# Substitutions in a nanobody against an Aerococcus Se/S carrier-like protein

A methionine on one of the target's helices meets three aromatic side chains of the starting nanobody. Nearby lie strands bearing nonpolar residues and arginines, and loops of mostly small residues. The target is a putative Se/S carrier protein-like domain-containing protein from Aerococcus, and the sequence may cover just one domain.

Target sequence: MTIFLLTFKGAQAAMQGEKEFKEAGFSARLVPTPESISAACGLALRIKNTNFEDINQFFSQERRKGTGLYLIEGEGRSKQYTALDWN

Starting nanobody sequence: QVQLVESGGSLVQPGGSLRLSCAASGRTDSIIIMGWFRQAPGKEREFVAAIDWKDNSTNYADSAKGRFTLSRDNTKNTVYLQMNSLKPDDTAVYYCAAFVAVDVDDDTYIDYYWGQGTQVTVSS

Co-folded model of the target and the binder:
């Protein structure tokens, strides 16, 4: 199982994203955007217990505008965030 | 664990201005974003504006851009929504919201807190 972080251009998009992912059955929660990530919004969505293919099928290309997707690796304070080619 | 108190809602004529304020109290040191949402009768609550606590950057709904200005007073954990050129479509209950970081084990999550709302009515 892998953990992903989805970043947004603003708080409205982040909240809508959380609602939509939760309604689709993903294990998704809003989290503070990590300081190592340069994003427009201080809110991000952590999505766990899933894979890239499921996210890719759920979140259409037009909805991805202004978003970023990252792979989260490691634990606790040593977490690493790898940007994925997603737009 | 965060309490939000809105004030400033009133009856105004079209084209008028109004300033809303929201004071946060309690565990305010973990606030990430504060902002405003609104809900008109029979409609869903919708985003209006938000300000990021880290860099004071602001974000506005399309309906608010150019007419509404969000600002904060860091010393009082208070945000203000200056609403100009008000239209009847702006009639709603305006809710203050705070997005708060909460630590659980080694993870940090966001919780939402809402005020009780303040009524804005723009007469037709």
């Amino acid at each position: 199982m892998t953990i992903f972080l989805l970043t947004f251009k603003g708080a409205q998009a982040a909240m809508q994203g959380e609602k939509e992912f939760k309604e689709a059955g993903f294990s998704a929660r809003l989290v503070p955007t990590p300081e190592s990530i340069s994003a427009a919004c201080g809110l991000a969505l952590r999505i766990k217990n899933t894979n890239f293919e499921d996210i890719n099928q759920f979140f259409s290309q037009e909805r991805r505008k202004g978003t970023g997707l990252y792979l989260i690796e490691g634990e606790g304070r040593s977490k690493q965030y790898t940007a994925l080619d997603w737009n | 664990q965060v309490q939000l108190v809105e004030s400033g809602g009133s009856l105004v004529q079209p084209g008028g201005s109004l300033r809303l304020s929201c004071a946060a109290s309690g565990r305010t040191d973990s606030i990430i974003i504060m902002g405003w949402f609104r809900q008109a009768p029979g409609k869903e609550r919708e985003f209006v504006a938000a300000i990021d606590w880290k860099d004071n950057s602001t974000n506005y709904a399309d309906s608010a851009k150019g007419r509404f200005t969000l600002s904060r007073d860091n010393t009082k954990n208070t945000v203000y929504l200056q609403m100009n050129s008000l239209k009847p479509d702006d009639t709603a209950v305006y809710y203050c919201a705070a997005f708060v970081a909460v630590d659980v084990d080694d993870d940090t999550y966001i919780d939402y807190y809402w005020g009780q709302g303040t009524q804005v009515t723009v007469s037709s």

All structures and outcomes here are computed, and none has been checked by experiment. Numbering runs sequentially along each chain, without an antibody scheme. Every substitution is in the binder, and each mutant is made from and compared with the best design so far, initially the starting nanobody.

## N59L/Y109G

N59 in CDR2 only grazes the target's G10, A11 and Q12. Y109 in CDR3 lies against the target's R29 and R46 and hydrogen-bonds to R46. Does N59L/Y109G weaken the predicted interaction?

Yes, drastically, and the mutant is dropped. No reliable bound arrangement emerges. Glycine may leave CDR3 too flexible, or leucine may suit its polar surroundings poorly, but the two effects cannot be separated.

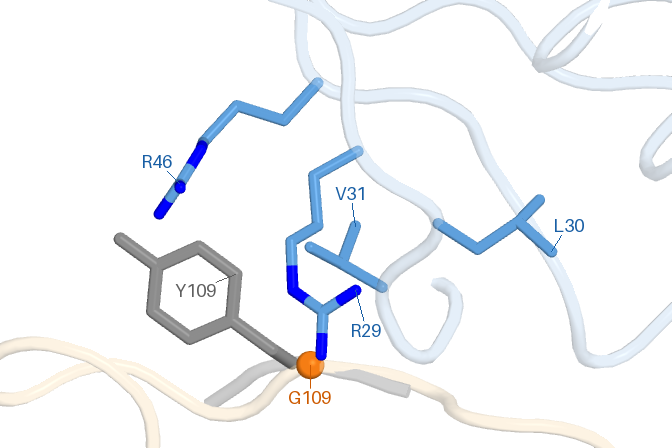
Y109G beside the target's R29, L30, V31 and R46, with the old side chain in gray, the new in orange and target residues in blue. The close-ups each come from a single predicted structure, whose polar contacts are dashed; the discussion ignores those that don't recur across predictions.

## D107R/T108N

In CDR3, D107 forms salt bridges with the target's R46 and K79, while T108 rests on its P32. Does D107R/T108N improve binding?

No, predicted binding is neither better nor worse, so neither substitution is kept. R107 finds no lasting partner, N108 merely brushes the target's V31 and P32, and the binder's I110 loses its backbone hydrogen bond to the target's L30. New packing, of the binder's F47 on the target's M15 and the binder's A101 on P32, may compensate.

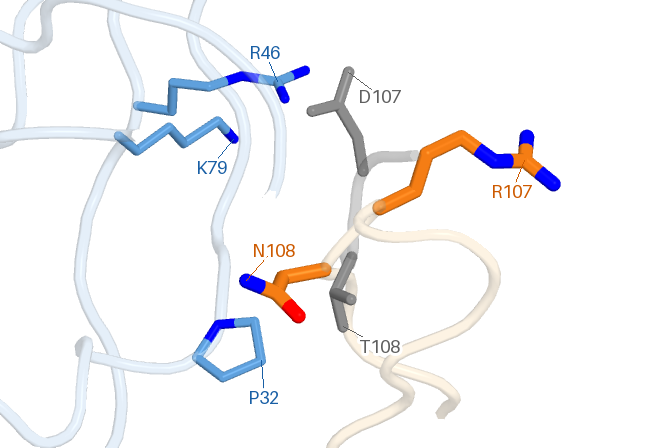
D107R and T108N near the target's P32, R46 and K79.

## I32T/T108S

I32 in CDR1 lightly touches the target's G42 and L43, and T108 sits on its P32. How does I32T/T108S compare with the best design so far?

Its predicted affinity is a close match, and the starting design stays. T32 still grazes L43 and S108 still packs against P32, so the smaller side chains apparently give up little.

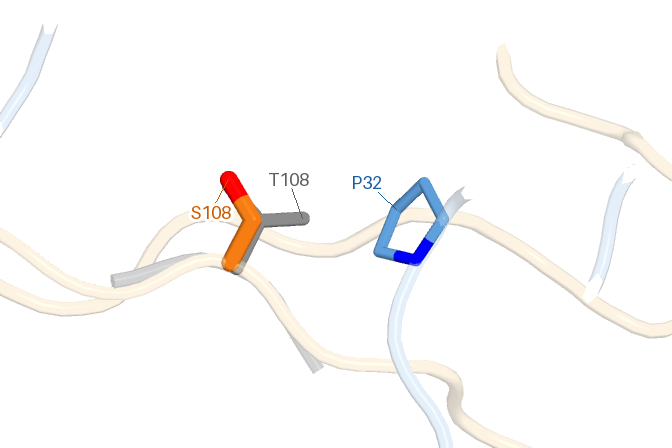
T108S beside the target's P32.

## I110R

I110 in CDR3 nestles among the target's L30, V31, P32 and L43, and its backbone hydrogen-bonds to that of L30. What does I110R do to target engagement?

Engagement is predicted to be far weaker, with no dependable placement of the binder, and the mutant is discarded. A long, charged side chain probably cannot fit this nonpolar patch without crowding it and burying its charge.

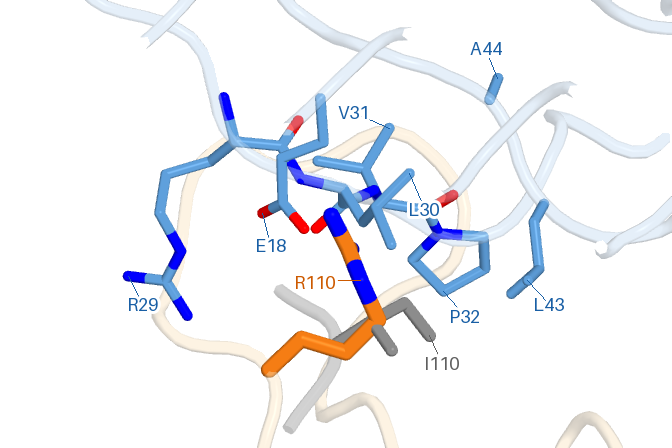
I110R, laid onto the earlier design's pose, near the target's R29, L30, V31, P32 and L43.

## D107Q/Y112F

D107 pairs with the target's R46 and K79. Y112, also in CDR3, leans on the target's M15 and L30 and hydrogen-bonds to its E18. Is D107Q/Y112F worth making?

Not for binding, where no change is expected, and it is set aside. Q107 only skims R46 and K79, and F112 holds no consistent contact. The contacts do not explain why these losses cost so little.

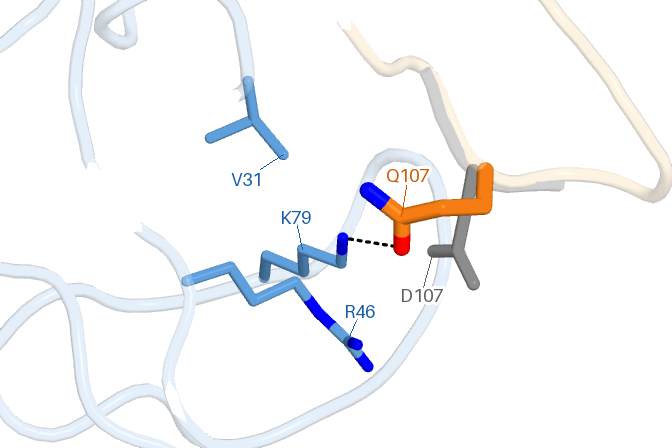
D107Q near the target's V31, R46 and K79.

## Y109D

Y109 lies against the target's R29 and R46, with a hydrogen bond to the latter. If Y109D is introduced, is binding predicted to drop?

No, it is predicted to stay level, and the tyrosine remains. D109 packs against R29 and forms salt bridges with both arginines. Charge pairing seems to make up for the lost ring without surpassing it.

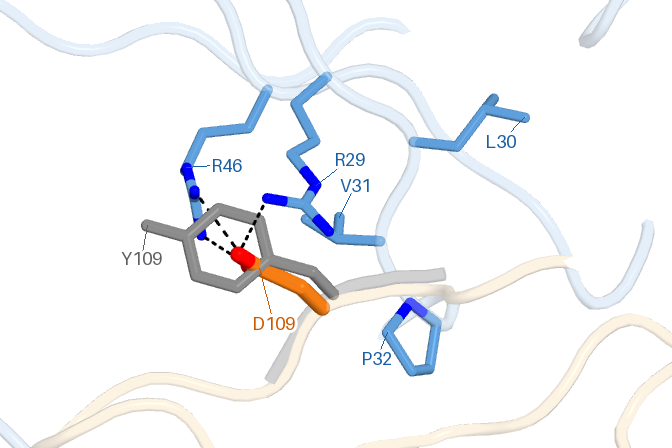
Y109D among the target's R29, L30, V31, P32 and R46.

## Y112F

Y112 touches the target's M15 and L30, and its hydroxyl can reach the target's E18. Does Y112F alone weaken the predicted interaction?

No, the interaction is essentially unaffected in the model, and the starting design stands. F112 makes no persistent contact, and the backbone bond between the binder's I110 and the target's L30 disappears. The tyrosine's contacts evidently contribute little overall.

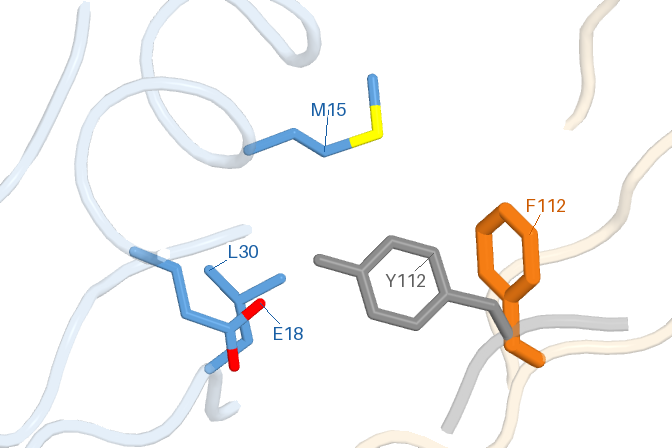
Y112F near the target's M15, E18 and L30.

## A101D

A101 in CDR3 makes only glancing contact with the target's P32. Is A101D an improvement?

No, it is a predicted regression and is not kept. The binder no longer settles into a trustworthy pose. A carboxylate beside a nonpolar proline may shed water without gaining a partner, or it may disturb a loop already rich in aspartates.

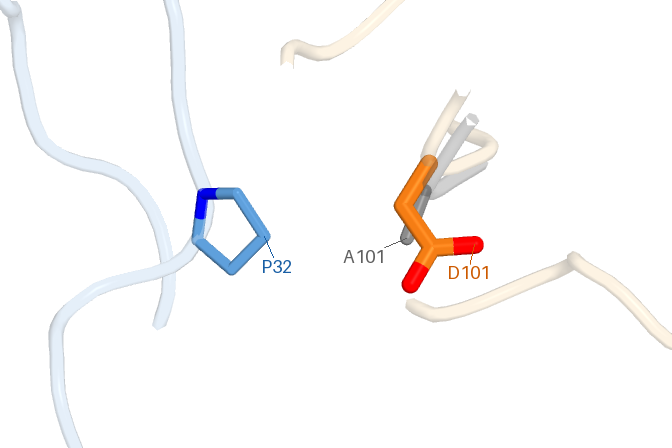
A101D beside the target's P32.

## I33V/I110V

I33 in CDR1 packs against the target's L43. I110 contacts the target's L30, V31, P32 and L43 and shares a backbone bond with L30. How does I33V/I110V compare in affinity with the best design so far?

It is predicted to outperform it, and both substitutions are carried forward. V110 keeps all of the isoleucine's contacts, V33 reaches the target's A11 as well as L43, and the binder's K54 gains a hydrogen bond to the backbone of the target's A40. Slightly smaller branched side chains may let the surfaces settle closer, though neither valine can be credited alone.

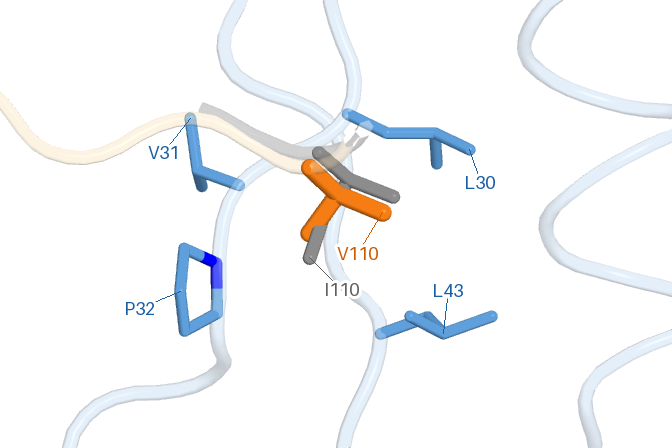
I110V among the target's L30, V31, P32 and L43.

## D55S

D55 in CDR2 has no regular contact with the target. What follows from D55S?

Probably no change in engagement, according to the prediction, so I33V/I110V remains the best design so far. S55 brushes the target's A40, while the binder's K54 loses its bond to that residue. Position 55 appears peripheral.

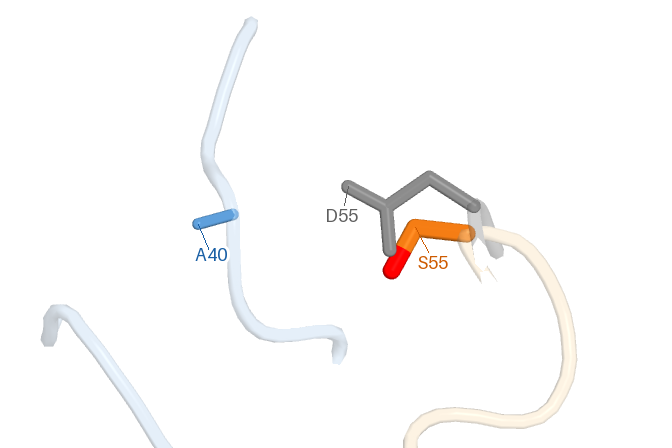
D55S near the target's A40.

## D52Y

D52 in CDR2 hydrogen-bonds to the backbone of the target's G42. Is D52Y worthwhile?

No gain or loss of binding is expected, and D52 stays. Y52 only grazes the target's K9, G10 and A11. The binder's K54, F99 and W114 gain contacts with the target's E35, A11 and M15, respectively. Meanwhile, the binder's I32 leaves the target's P32 and G42, and its V33 leaves L43. The gains and losses seem to cancel.

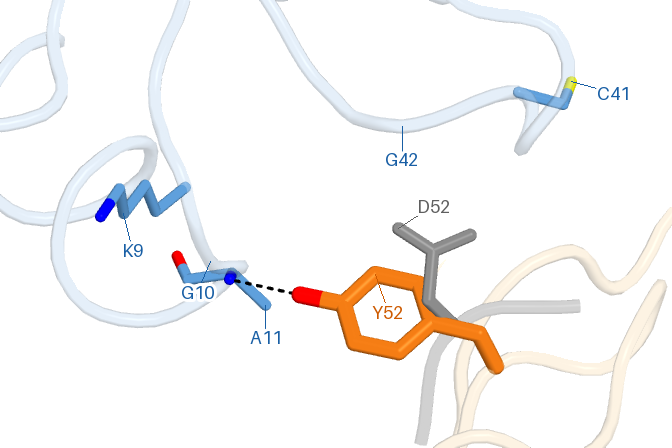
D52Y near the target's K9, G10, A11, C41 and G42.

## D52P/Y112I

D52 bonds to the backbone of the target's G42, and Y112 contacts the target's M15, L30 and E18. With D52P/Y112I, is binding predicted to fall?

No, it is predicted to hold steady, and the pair is not adopted. P52 makes no stable contact and I112 just reaches M15. The binder's I32 and K54 also lose their contacts with the target's G42 and A40, respectively. The contacts leave this tolerance unexplained.

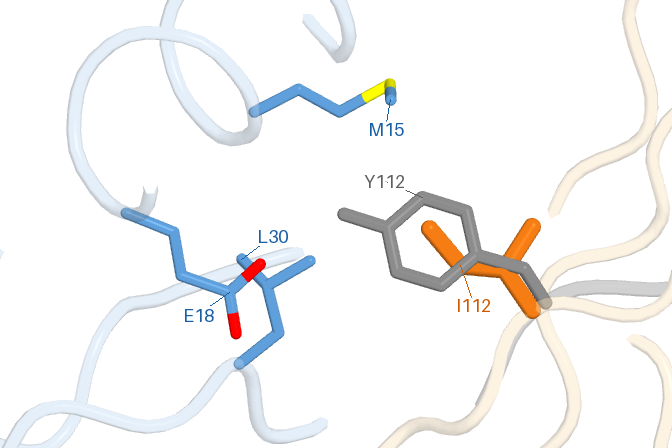
Y112I near the target's M15, E18 and L30.

## Y109E

Y109 still packs against the target's R29 and R46 and hydrogen-bonds to R46. Does Y109E weaken the predicted interaction?

No, the modelled interaction is about the same, and Y109 is retained. E109 packs against both arginines and forms salt bridges with them, while the backbone of the binder's V110 gains a hydrogen bond to R29. As with aspartate, the cost of pulling charges away from water may offset their attraction.

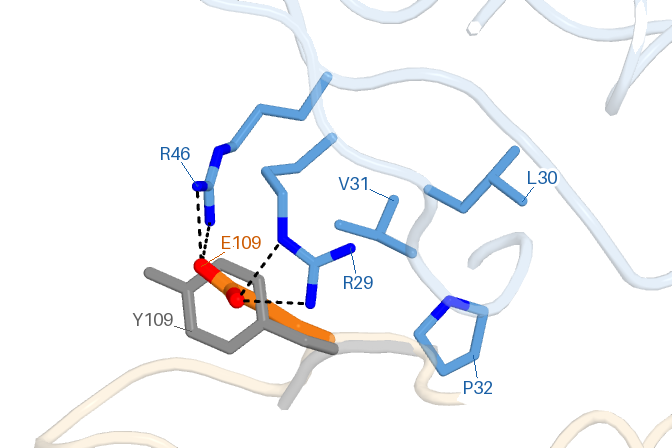
Y109E among the target's R29, L30, V31, P32 and R46.

## D52Y/F99Y

D52 bonds to the backbone of the target's G42, and F99 in CDR3 sits against the target's M15 and L43. Does D52Y/F99Y improve binding?

No, binding is computed to be no better or worse, so both are left behind. Y52 packs against the target's G10, A11 and G42 and bonds to the backbone of A11 and L43. Y99 keeps M15 but trades L43 for the target's L30, which the binder's Y112 stops packing against.

The binder's V33 gains M15, its N59 bonds to the A11 backbone, and its K54 switches from the target's A40 to A39. The extra contacts may simply compensate for those displaced.

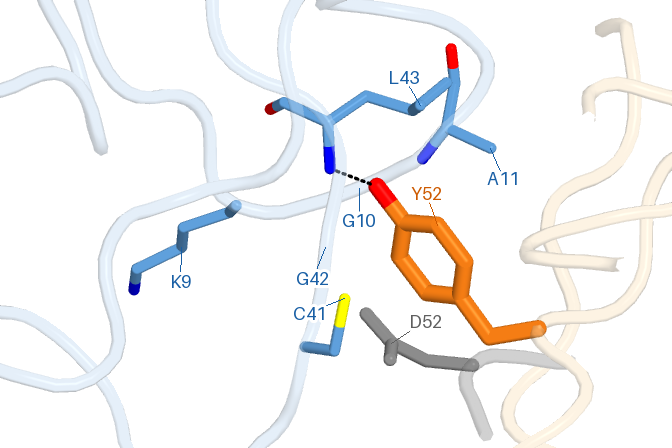
D52Y near the target's G10, A11, G42 and L43.

## D107N/Y109F

D107 forms salt bridges with the target's R46 and K79, while Y109 lies along its R29 and R46. How does D107N/Y109F compare with the best design so far?

The two are closely matched in predicted affinity, and I33V/I110V stays. N107 hydrogen-bonds to K79, and F109 packs against R29 and the target's V31. Neither holds on to R46, which suggests that these bonds to it are dispensable.

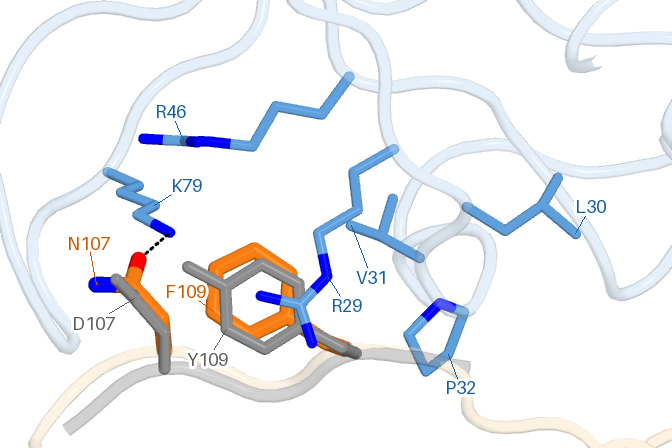
D107N and Y109F near the target's R29, V31, R46 and K79.

## Y112R

Y112 rests on the target's M15 and L30 and hydrogen-bonds to its E18. What is the consequence of Y112R for engagement?

Engagement is predicted to be stronger, and the substitution is kept. R112 gives up the packing and forms a salt bridge with E18. The binder's K54 and N59 gain hydrogen bonds to the backbone of the target's S38 and A11, respectively. Since phenylalanine and isoleucine brought no gain here, the complementary charge is the likely advantage.

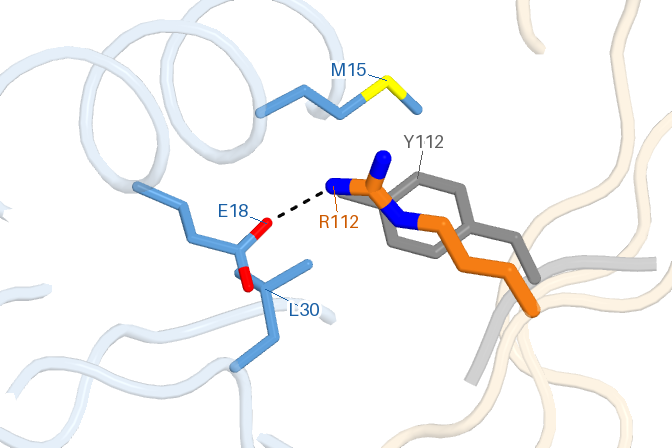
Y112R near the target's M15, E18 and L30.

## What the target asks of a binder

The best design overall is I33V/I110V/Y112R, whose interface is modelled with confidence and predicted to be far better than the starting one.

Final nanobody sequence: QVQLVESGGSLVQPGGSLRLSCAASGRTDSIIVMGWFRQAPGKEREFVAAIDWKDNSTNYADSAKGRFTLSRDNTKNTVYLQMNSLKPDDTAVYYCAAFVAVDVDDDTYVDRYWGQGTQVTVSS

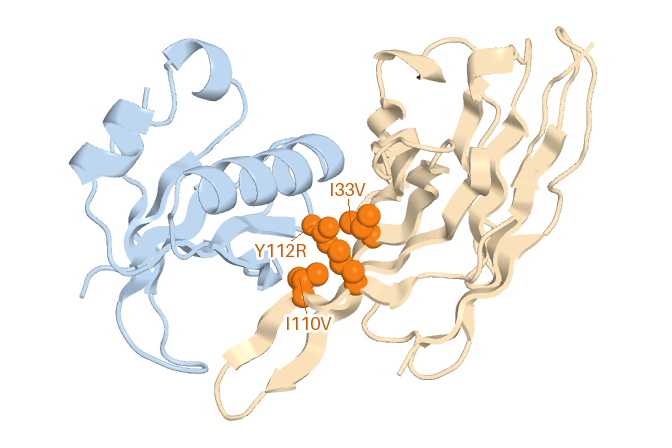
The final complex, with the target in pale blue, the binder in pale orange and the side chains that differ from the start as orange spheres.

The predictions favor a compact nonpolar side chain at binder position 110, set among the target's L30, V31, P32 and L43. Valine there and at binder position 33 does better than isoleucine at both. The binder's F37, F47 and F99 cover the target's M15, although the first two are never varied.

Around this core, the predictions favor arginine at binder position 112, facing the target's E18. The binder's D111 pairs with the target's R29, and its D52, K54 and N59 hydrogen-bond to the target's backbone, but only D52 among these is changed alone. Binder positions 52, 55, 107 and 108 are permissive, and 109 accepts aromatic or acidic side chains beside the target's arginines.

The predictions argue against arginine at binder position 110, aspartate at 101 and the N59L/Y109G combination. The first two suggest keeping charge away from the nonpolar patch around the target's P32.